User: The target is an HTH iclR-type domain-containing protein from Myxococcota.

Target sequence: MTTHKRTTSEEAIALLGSVHELSRANLPIDLGVLAGRLGWGVGRVIRVLSHLEKKGLADRGRCRLSLAGLAVATMLEASRATAAA

Starting nanobody, numbered sequentially: QVQLQESGGGLVAAGGSLRLSCAASGNIFRLLDMGWYRQAPGKERELVASIGSNGGTNYADSVKGRFTISRDNAKNTVYLAMASLKPEDTAVYYCAADLRVRNDNGDLVSLLEDYWGQGTQVTVSS

This is the structural model for those sequences.
Amino acid sequence: MTTHKRTTSEEAIALLGSVHELSRANLPIDLGVLAGRLGWGVGRVIRVLSHLEKKGLADRGRCRLSLAGLAVATMLEASRATAAA
Amino acid sequence: QVQLQESGGGLVAAGGSLRLSCAASGNIFRLLDMGWYRQAPGKERELVASIGSNGGTNYADSVKGRFTISRDNAKNTVYLAMASLKPEDTAVYYCAADLRVRNDNGDLVSLLEDYWGQGTQVTVSS
């Protein structure tokens, strides 16, 4: 079921943010931890990670962002902070 | 989640003016490339105008000099000011958003896919 659903842009942004937050906090990052933080099933995490990997923004096997993925996550975080003003 | 809502369409006489608005929800508007597209009956959807997150604008030749795209980041809104309207401008106008990023391979990839508003009808009477 999980691999044939289309990934929304909201899911991609949420996963980028969650991986980034865990990485910045030096916390464990694996499929179960991500699923718990996002409120998703593990299959949904896998689908969204695979989507990001196809775009060159993540490494699914290592559950981490590429350098470009990290830059995007940082940019999104900064935009959210300034948008509140 | 980014949602787009167009407004400002309607019926106007040739030579008249309209201003379309597109309100975007969410907190990443400043990063988005925004555009207006239009589709007349029996025609393919075409780009009318675009405005980048850096403020750079681009226009279709058919509207250059008559239409102006602008954005207001404080209101999360992009506008299309349309002047000297012609019957040929009759179409459904769609607002669109994209977030384009360069990955580690140097490829430009879209992080937002198929983000469109529902459209607003513009009808220009002769």
């Amino acid at each position: 079921m999980t691999t044939h659903k289309r990934t929304t842009s909201e899911e991609a942004i949420a996963l980028l943010g969650s991986v980034h937050e865990l990485s910045r906090a030096n916390l464990p990052i694996d499929l179960g931890v991500l699923a718990g933080r996002l409120g998703w099933g593990v299959g949904r995490v896998i689908r969204v990670l695979s989507h990001l990997e196809k775009k060159g923004l993540a490494d699914r096997g290592r559950c981490r962002l590429s350098l470009a993925g990290l830059a995007v996550a940082t940019m999104l975080e900064a935009s959210r902070a300034t948008a509140a003003a | 989640q980014v949602q787009l809502q167009e407004s400002g369409g309607g019926l106007v006489a040739a030579g008249g003016s309209l201003r379309l608005s597109c309100a975007a929800s969410g907190n990443i508007f400043r990063l988005l490339d925004m555009g207006w597209y239009r589709q007349a009956p029996g025609k393919e959807r075409e780009l009318v105008a675009s405005i980048g997150s850096n403020g750079g604008t681009n226009y279709a030749d058919s509207v250059k000099g008559r239409f102006t795209i602008s954005r207001d980041n404080a209101k999360n809104t992009v506008y299309l000011a349309m002047a000297s309207l012609k019957p040929e401008d009759t179409a459904v106008y769609y607002c669109a958003a994209d977030l384009r990023v360069r990955n580690d391979n140097g490829d430009l990839v879209s992080l937002l896919e198929d983000y469109w508003g529902q459209g607003t009808q513009v009808t220009v009477s002769s």

Model: The structures and binding changes described here are a computational model's predictions, not observations.

User: Gain, loss or no change from mutating the binder's leucine 111 to valine and tyrosine 115 to phenylalanine?

Model: A predicted loss. In the starting binder's CDR3 loop, Leu111 rests against target Ile13 and Leu16 and makes a backbone hydrogen bond to target Ser9, which binder Tyr115 also touches. The mutant cannot be placed reliably. Valine may fall short of that hydrophobic patch, though the missing tyrosine hydroxyl could also matter.

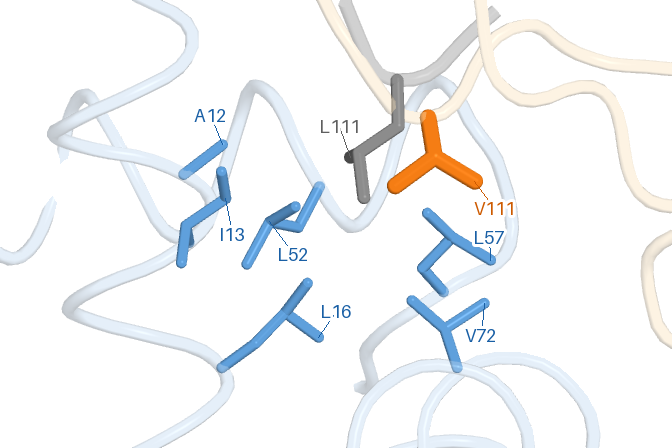
Binder leucine 111 to valine, with the old side chain gray, the new one orange, and target residues including Ile13 and Leu16 blue. These views use one predicted model apiece and draw its polar contacts as dashes; some don't hold up in repeat predictions, and the text doesn't count them.

User: Evaluate the effect on affinity of valine 109 to methionine with serine 110 to glycine.

Model: Predicted affinity decreases sharply. Binder Val109 only grazes target Lys55, while the backbone of binder Ser110 hydrogen-bonds to it. No dependable pose emerges afterwards. Glycine could still make that bond, but its flexibility may loosen the loop.

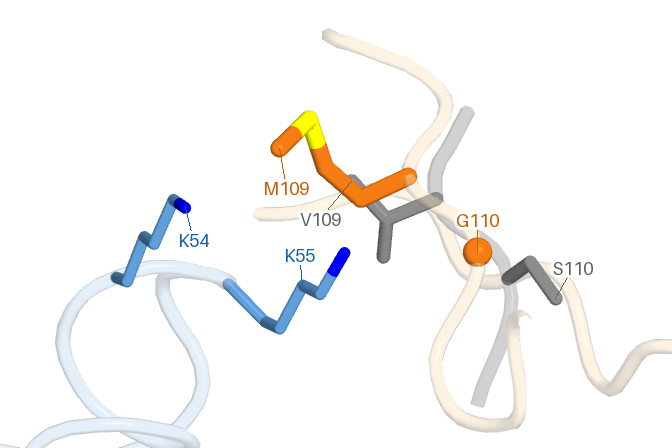
Binder valine 109 to methionine and serine 110 to glycine, beside target Lys54 and Lys55.

User: Is leucine 111 to tyrosine with leucine 112 to aspartate an upgrade or a downgrade?

Model: A large predicted downgrade, leaving the new contacts uncertain. Tyrosine may be too bulky for the place binder Leu111 occupies against target Ile13 and Leu16. Aspartate also puts a charge where binder Leu112 lightly touches target Ser9 and Ile13.

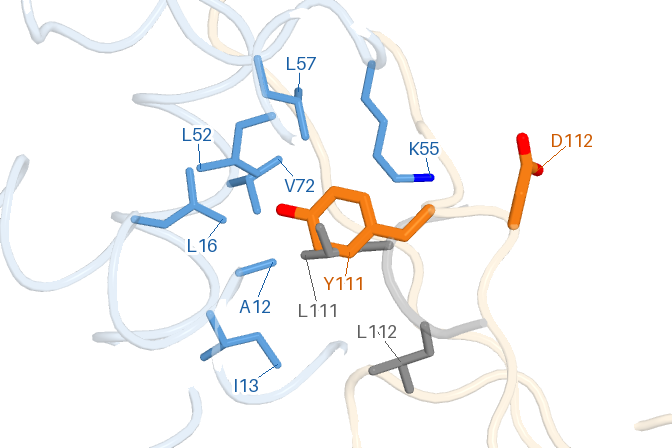
Binder leucine 111 to tyrosine and leucine 112 to aspartate, laid onto the earlier pose near target Ile13 and Leu16.

User: Gain, loss or no change from valine 101 to leucine and leucine 111 to proline?

Model: A large computed loss. Binder Val101, in CDR3, sits against target Leu57 and Val72, where leucine may crowd it. Proline at binder position 111 constrains a backbone that bonds to target Ser9 and removes its amide hydrogen. Without a trustworthy mutant structure, either explanation remains possible.

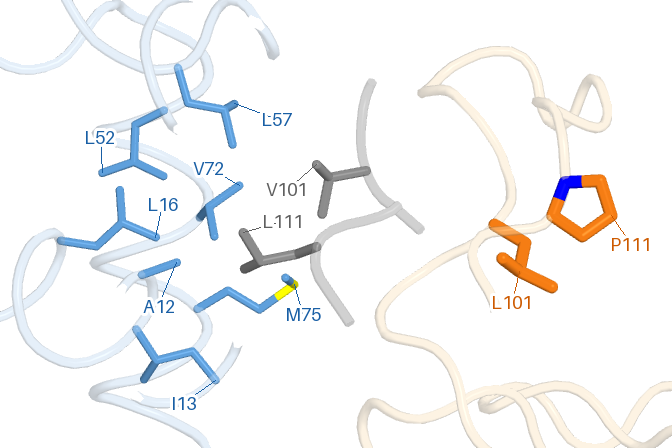
Binder valine 101 to leucine and leucine 111 to proline, overlaid on the earlier pose near target Leu16, Leu57 and Val72.

User: How do asparagine 27 to serine and leucine 112 to tyrosine affect affinity?

Model: There is no discernible predicted effect, so the starting design stays. In CDR1, serine keeps asparagine's backbone hydrogen bond to target Ser79 and its contact with target Arg80. Binder Tyr112 lies more fully against target Ser9 and Ile13 and hydrogen-bonds to target Glu10. However, binder Glu113 loses its backbone bond to target Ser9, perhaps cancelling the benefit.

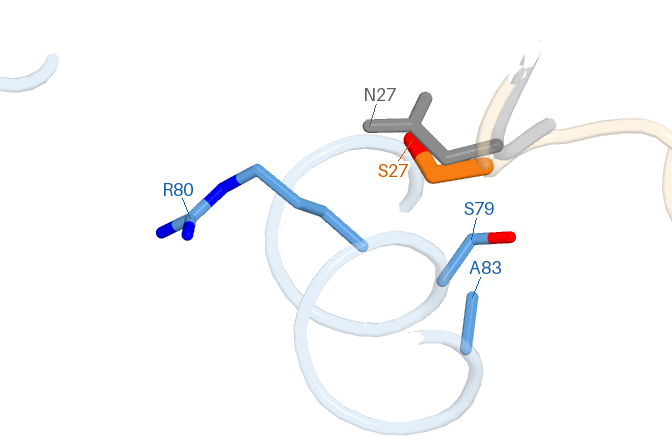
Binder asparagine 27 to serine, beside target Ser79, Arg80 and Ala83.

User: Is asparagine 27 to glutamine with aspartate 104 to glycine an upgrade or a downgrade?

Model: A predicted downgrade, with no clear binding arrangement. Binder Asp104, in CDR3, hydrogen-bonds to the backbone of target Leu67 and Ala68, and glycine has no side chain to do so. That is a plausible cause, although glutamine might also disturb the contacts with target Ser79 and Arg80.

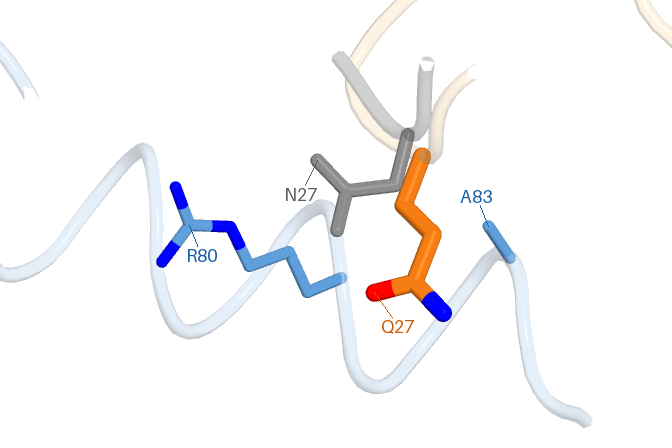
Binder asparagine 27 to glutamine, near target Arg80 and Ala83.

User: Gain, loss or no change from leucine 99 to proline and aspartate 104 to proline?

Model: A large predicted loss. Binder Leu99 only brushes target Met75 and Leu76, but replacing binder Asp104 again removes the carboxylate that bonds to the target backbone. Two prolines could also distort CDR3, although the mutant's placement is too uncertain to tell.

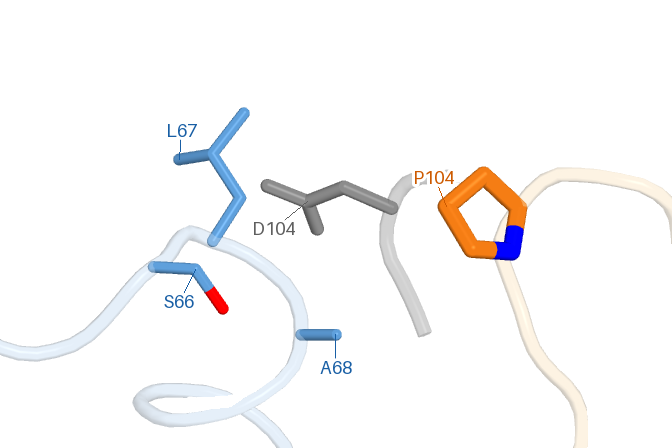
Binder aspartate 104 to proline, laid onto the earlier pose beside target Ser66, Leu67 and Ala68.

User: Evaluate the effect on affinity of asparagine 103 to aspartate with tyrosine 115 to glutamine.

Model: Computed affinity decreases greatly, and no convincing pose remains. Binder Asn103 hydrogen-bonds to the backbone of target Lys55 and touches target Gly56. Aspartate has a similar shape, but its side chain cannot donate a hydrogen bond, which may be what this site needs. Glutamine also removes the ring lying against target Ser9.

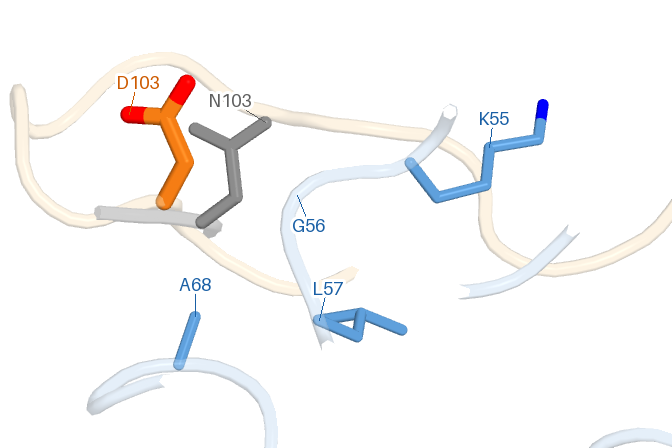
Binder asparagine 103 to aspartate, beside target Lys55 and Gly56.

User: Is leucine 31 to alanine with leucine 112 to valine an upgrade or a downgrade?

Model: A predicted upgrade, making this the best design so far. Binder Leu31 presses against target Met75 and Ser79, which alanine only skims, while Val112 in the binder now settles against target Ile13. Binder Arg30 and Leu99 gain packing with target Thr82 and Met75, respectively. Smaller side chains may let the loops seat better, though neither mutation is tested alone.

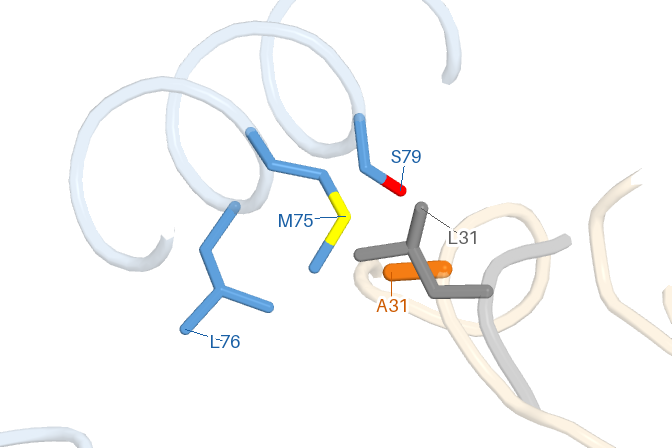
Binder leucine 31 to alanine, beside target Met75, Leu76 and Ser79.

User: On that design, gain, loss or no change from asparagine 103 to threonine and leucine 111 to isoleucine?

Model: A large modelled loss, without a reliable structure. Threonine may not reach the target Lys55 backbone as asparagine does. Binder Leu111 now lies against target Leu57, and isoleucine, which branches nearer the backbone, may fit there less well.

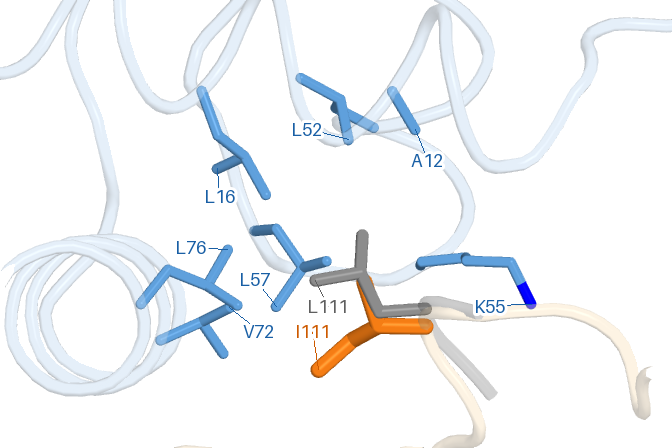
Binder leucine 111 to isoleucine, near target Leu16, Leu52 and Leu57.

User: What happens to affinity with isoleucine 28 to threonine and asparagine 103 to aspartate?

Model: It is predicted to fall steeply, and the new contacts are unresolved. Binder Ile28 makes a hydrophobic contact with target Leu76, which smaller, polar threonine probably suits less. Aspartate again removes the side-chain donor facing the target Lys55 backbone.

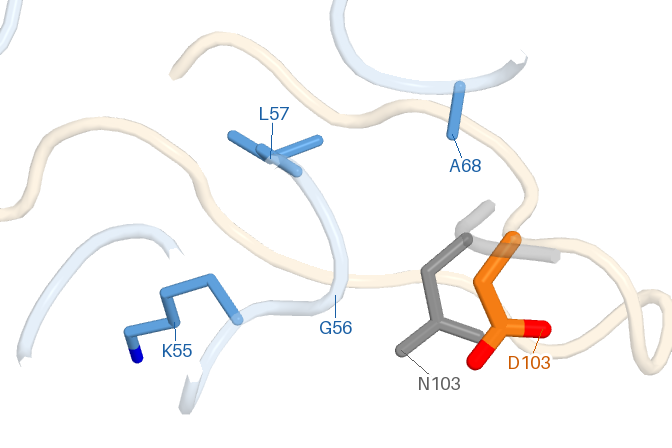
Binder asparagine 103 to aspartate, with target Lys55, Gly56, Leu57 and Ala68.

User: Is arginine 30 to tyrosine with arginine 102 to methionine an upgrade or a downgrade?

Model: A computed upgrade, and both mutations join the best design so far. Binder Arg30 touches target Thr82, whereas tyrosine lies along the target helix at Leu76, Ser79 and Arg80. Binder Ile28 gains contacts with target Ser9, Glu10 and Ile13, while binder Asn27 lets go of target Ser79 and Arg80. Binder position 102 only grazes target Ala68 either way. The ring's broad packing is a likely contributor, but its effect is not isolated.

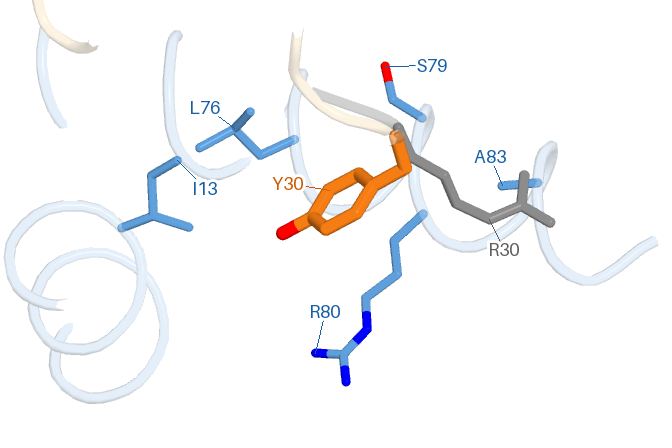
Binder arginine 30 to tyrosine, with the old binder laid onto the new pose near target Leu76, Ser79 and Arg80.

User: Gain, loss or no change from leucine 99 to lysine and asparagine 103 to proline?

Model: A large predicted loss, with no settled pose. Lysine brings a charge to the hydrophobic contact between binder Leu99 and target Met75. Proline removes the amide that bonds to the target Lys55 backbone and may also bend the loop.

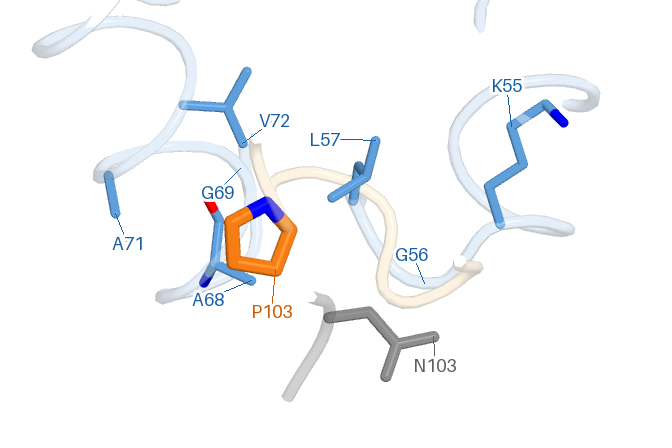
Binder asparagine 103 to proline, overlaid on the earlier pose near target Lys55 and Gly56.

User: Evaluate the effect on affinity of tyrosine 30 to methionine with asparagine 103 to leucine.

Model: Expected affinity decreases greatly. Flexible methionine may cover target Leu76, Ser79 and Arg80 less well than the ring. Leucine is close to asparagine in size, but its side chain cannot hydrogen-bond to target Lys55. How this mutant would sit is unclear.

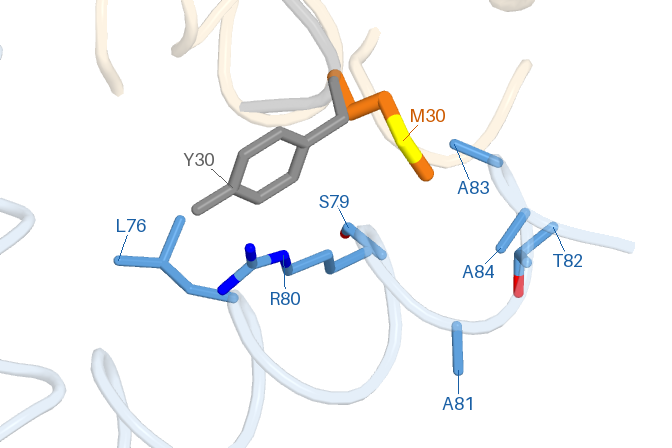
Binder tyrosine 30 to methionine, laid onto the earlier pose beside target Leu76, Ser79 and Arg80.

User: Is leucine 99 to isoleucine with valine 101 to phenylalanine an upgrade or a downgrade?

Model: A predicted downgrade. Binder position 99 switches from target Met75 to Ile13, while phenylalanine keeps valine's contacts with target Leu57 and Val72 and adds Lys55. Despite new contacts elsewhere, binder Asn103 loses its bond to the target Lys55 backbone, and binder Tyr30 leaves target Leu76. The larger ring may push the binder out of its favored position.

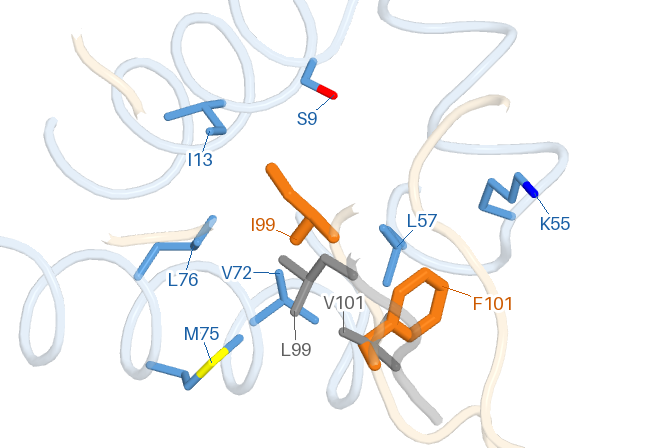
Binder leucine 99 to isoleucine and valine 101 to phenylalanine, near target Ile13, Leu57, Val72 and Met75.

User: Gain, loss or no change from tyrosine 30 to phenylalanine and glutamate 113 to arginine?

Model: A large computed loss, and the mutant has no credible placement. Binder Glu113 forms a salt bridge with target Lys55, so arginine may turn attraction into repulsion. Phenylalanine keeps a ring for the target helix around Ser79, but losing the hydroxyl could contribute.

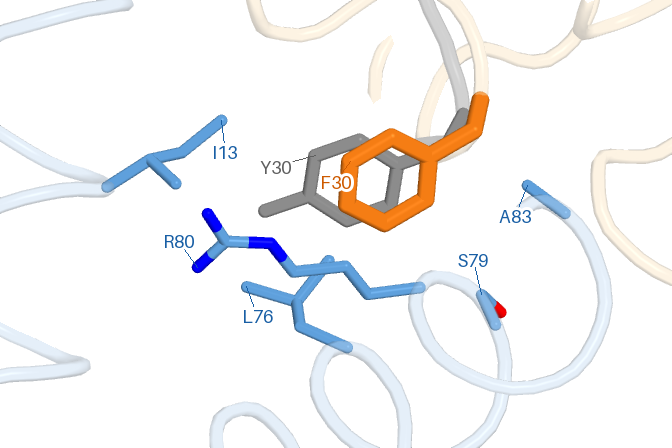
Binder tyrosine 30 to phenylalanine, overlaid on the earlier pose near target Leu76, Ser79 and Arg80.

User: How does affinity respond to asparagine 103 to tyrosine and aspartate 104 to leucine?

Model: It drops sharply in the prediction. The original side chains hydrogen-bond to the target backbone at Lys55, Leu67 and Ala68. Their bulkier, more hydrophobic replacements probably cannot reproduce those bonds, and no well-defined complex emerges.

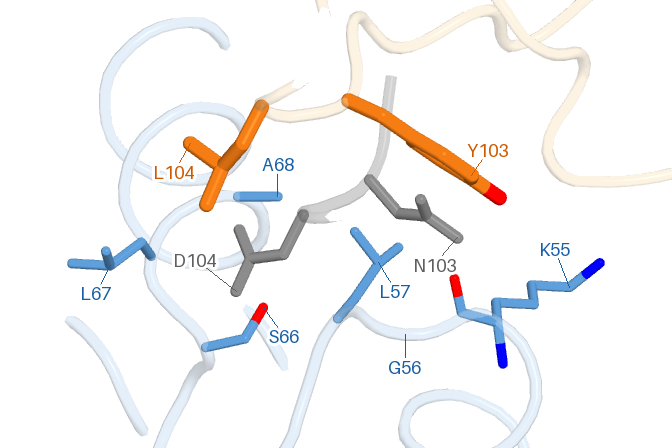
Binder asparagine 103 to tyrosine and aspartate 104 to leucine, laid onto the earlier pose near target Lys55, Leu67 and Ala68.

User: Is serine 53 to asparagine with serine 110 to glutamate an upgrade or a downgrade?

Model: A predicted upgrade, and both mutations carry forward. In CDR2, binder Ser53 brushes target Ser79, and asparagine extends that light contact to target Met75 and Leu76. Glutamate keeps serine's backbone bond to target Lys55. Binder Asn27 takes over from Gln1 in bonding to target Glu10, while binder Glu113 loses its salt bridge and binder Tyr115 its hydrogen bond to target Ser9. These contacts do not readily explain the improvement.

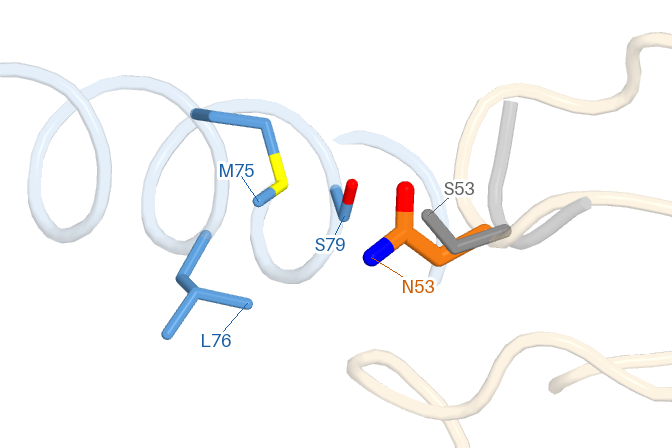
Binder serine 53 to asparagine, beside target Met75, Leu76 and Ser79.

User: Gain, loss or no change from asparagine 105 to glutamine and glutamate 110 to serine?

Model: Essentially no predicted change, so the best design so far stands. Binder Asn105 has no steady target contact, and glutamine just reaches target Gly56. Serine keeps the backbone bond to target Lys55, and the bonds of binder Gln1, Glu113 and Tyr115 return as that of Asn27 goes. This suggests glutamate is not essential at binder position 110.

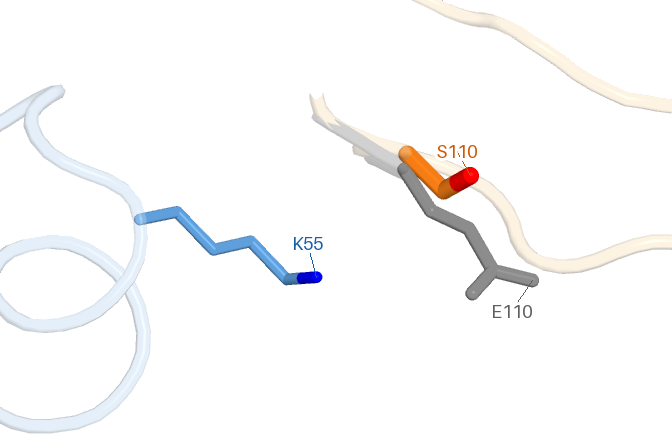
Binder glutamate 110 to serine, beside target Lys55.

User: Which design is best overall?

Model: It combines arginine 30 to tyrosine, leucine 31 to alanine, serine 53 to asparagine, arginine 102 to methionine, serine 110 to glutamate and leucine 112 to valine. It is predicted to bind far better than the starting nanobody, with a confidently modelled interface.

Its sequence: QVQLQESGGGLVAAGGSLRLSCAASGNIFYALDMGWYRQAPGKERELVASIGNNGGTNYADSVKGRFTISRDNAKNTVYLAMASLKPEDTAVYYCAADLRVMNDNGDLVELVEDYWGQGTQVTVSS

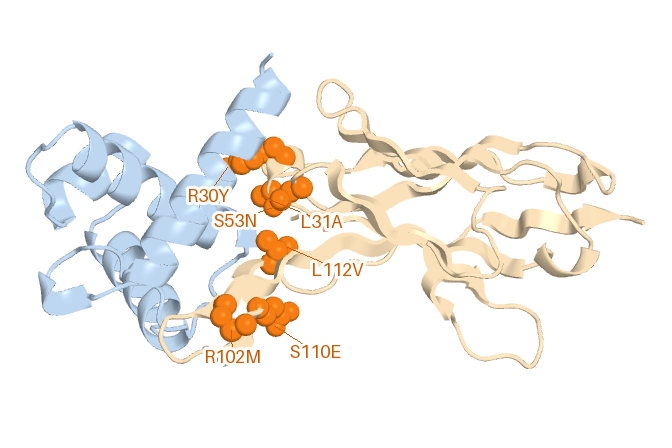
The whole final complex, with the target pale blue, the binder pale orange and the side chains that differ from the start as orange spheres.

User: What does this target want from a binder?

Model: The predictions favor a CDR3 with short polar side chains, Asn103 and Asp104, bonding to the target backbone at Lys55, Leu67 and Ala68. Around them, they favor moderately sized hydrophobic residues: binder Val101 against target Leu57 and Val72, and binder Leu111 near target Leu16. Binder position 110 bonds through its backbone and accepts serine or glutamate. In CDR1, the favored design has Ile28 against target Ile13, and an aromatic Tyr30 beside a small Ala31 along the target helix from Leu76 to Arg80.

The predictions disfavor every mutant that replaces binder Val101, Asn103, Asp104 or Leu111, even conservatively. They also disfavor those that add proline or glycine to CDR3, or place lysine at binder position 99, aspartate at 112 or arginine at 113. Because the mutations come in pairs, each position's preference remains an inference.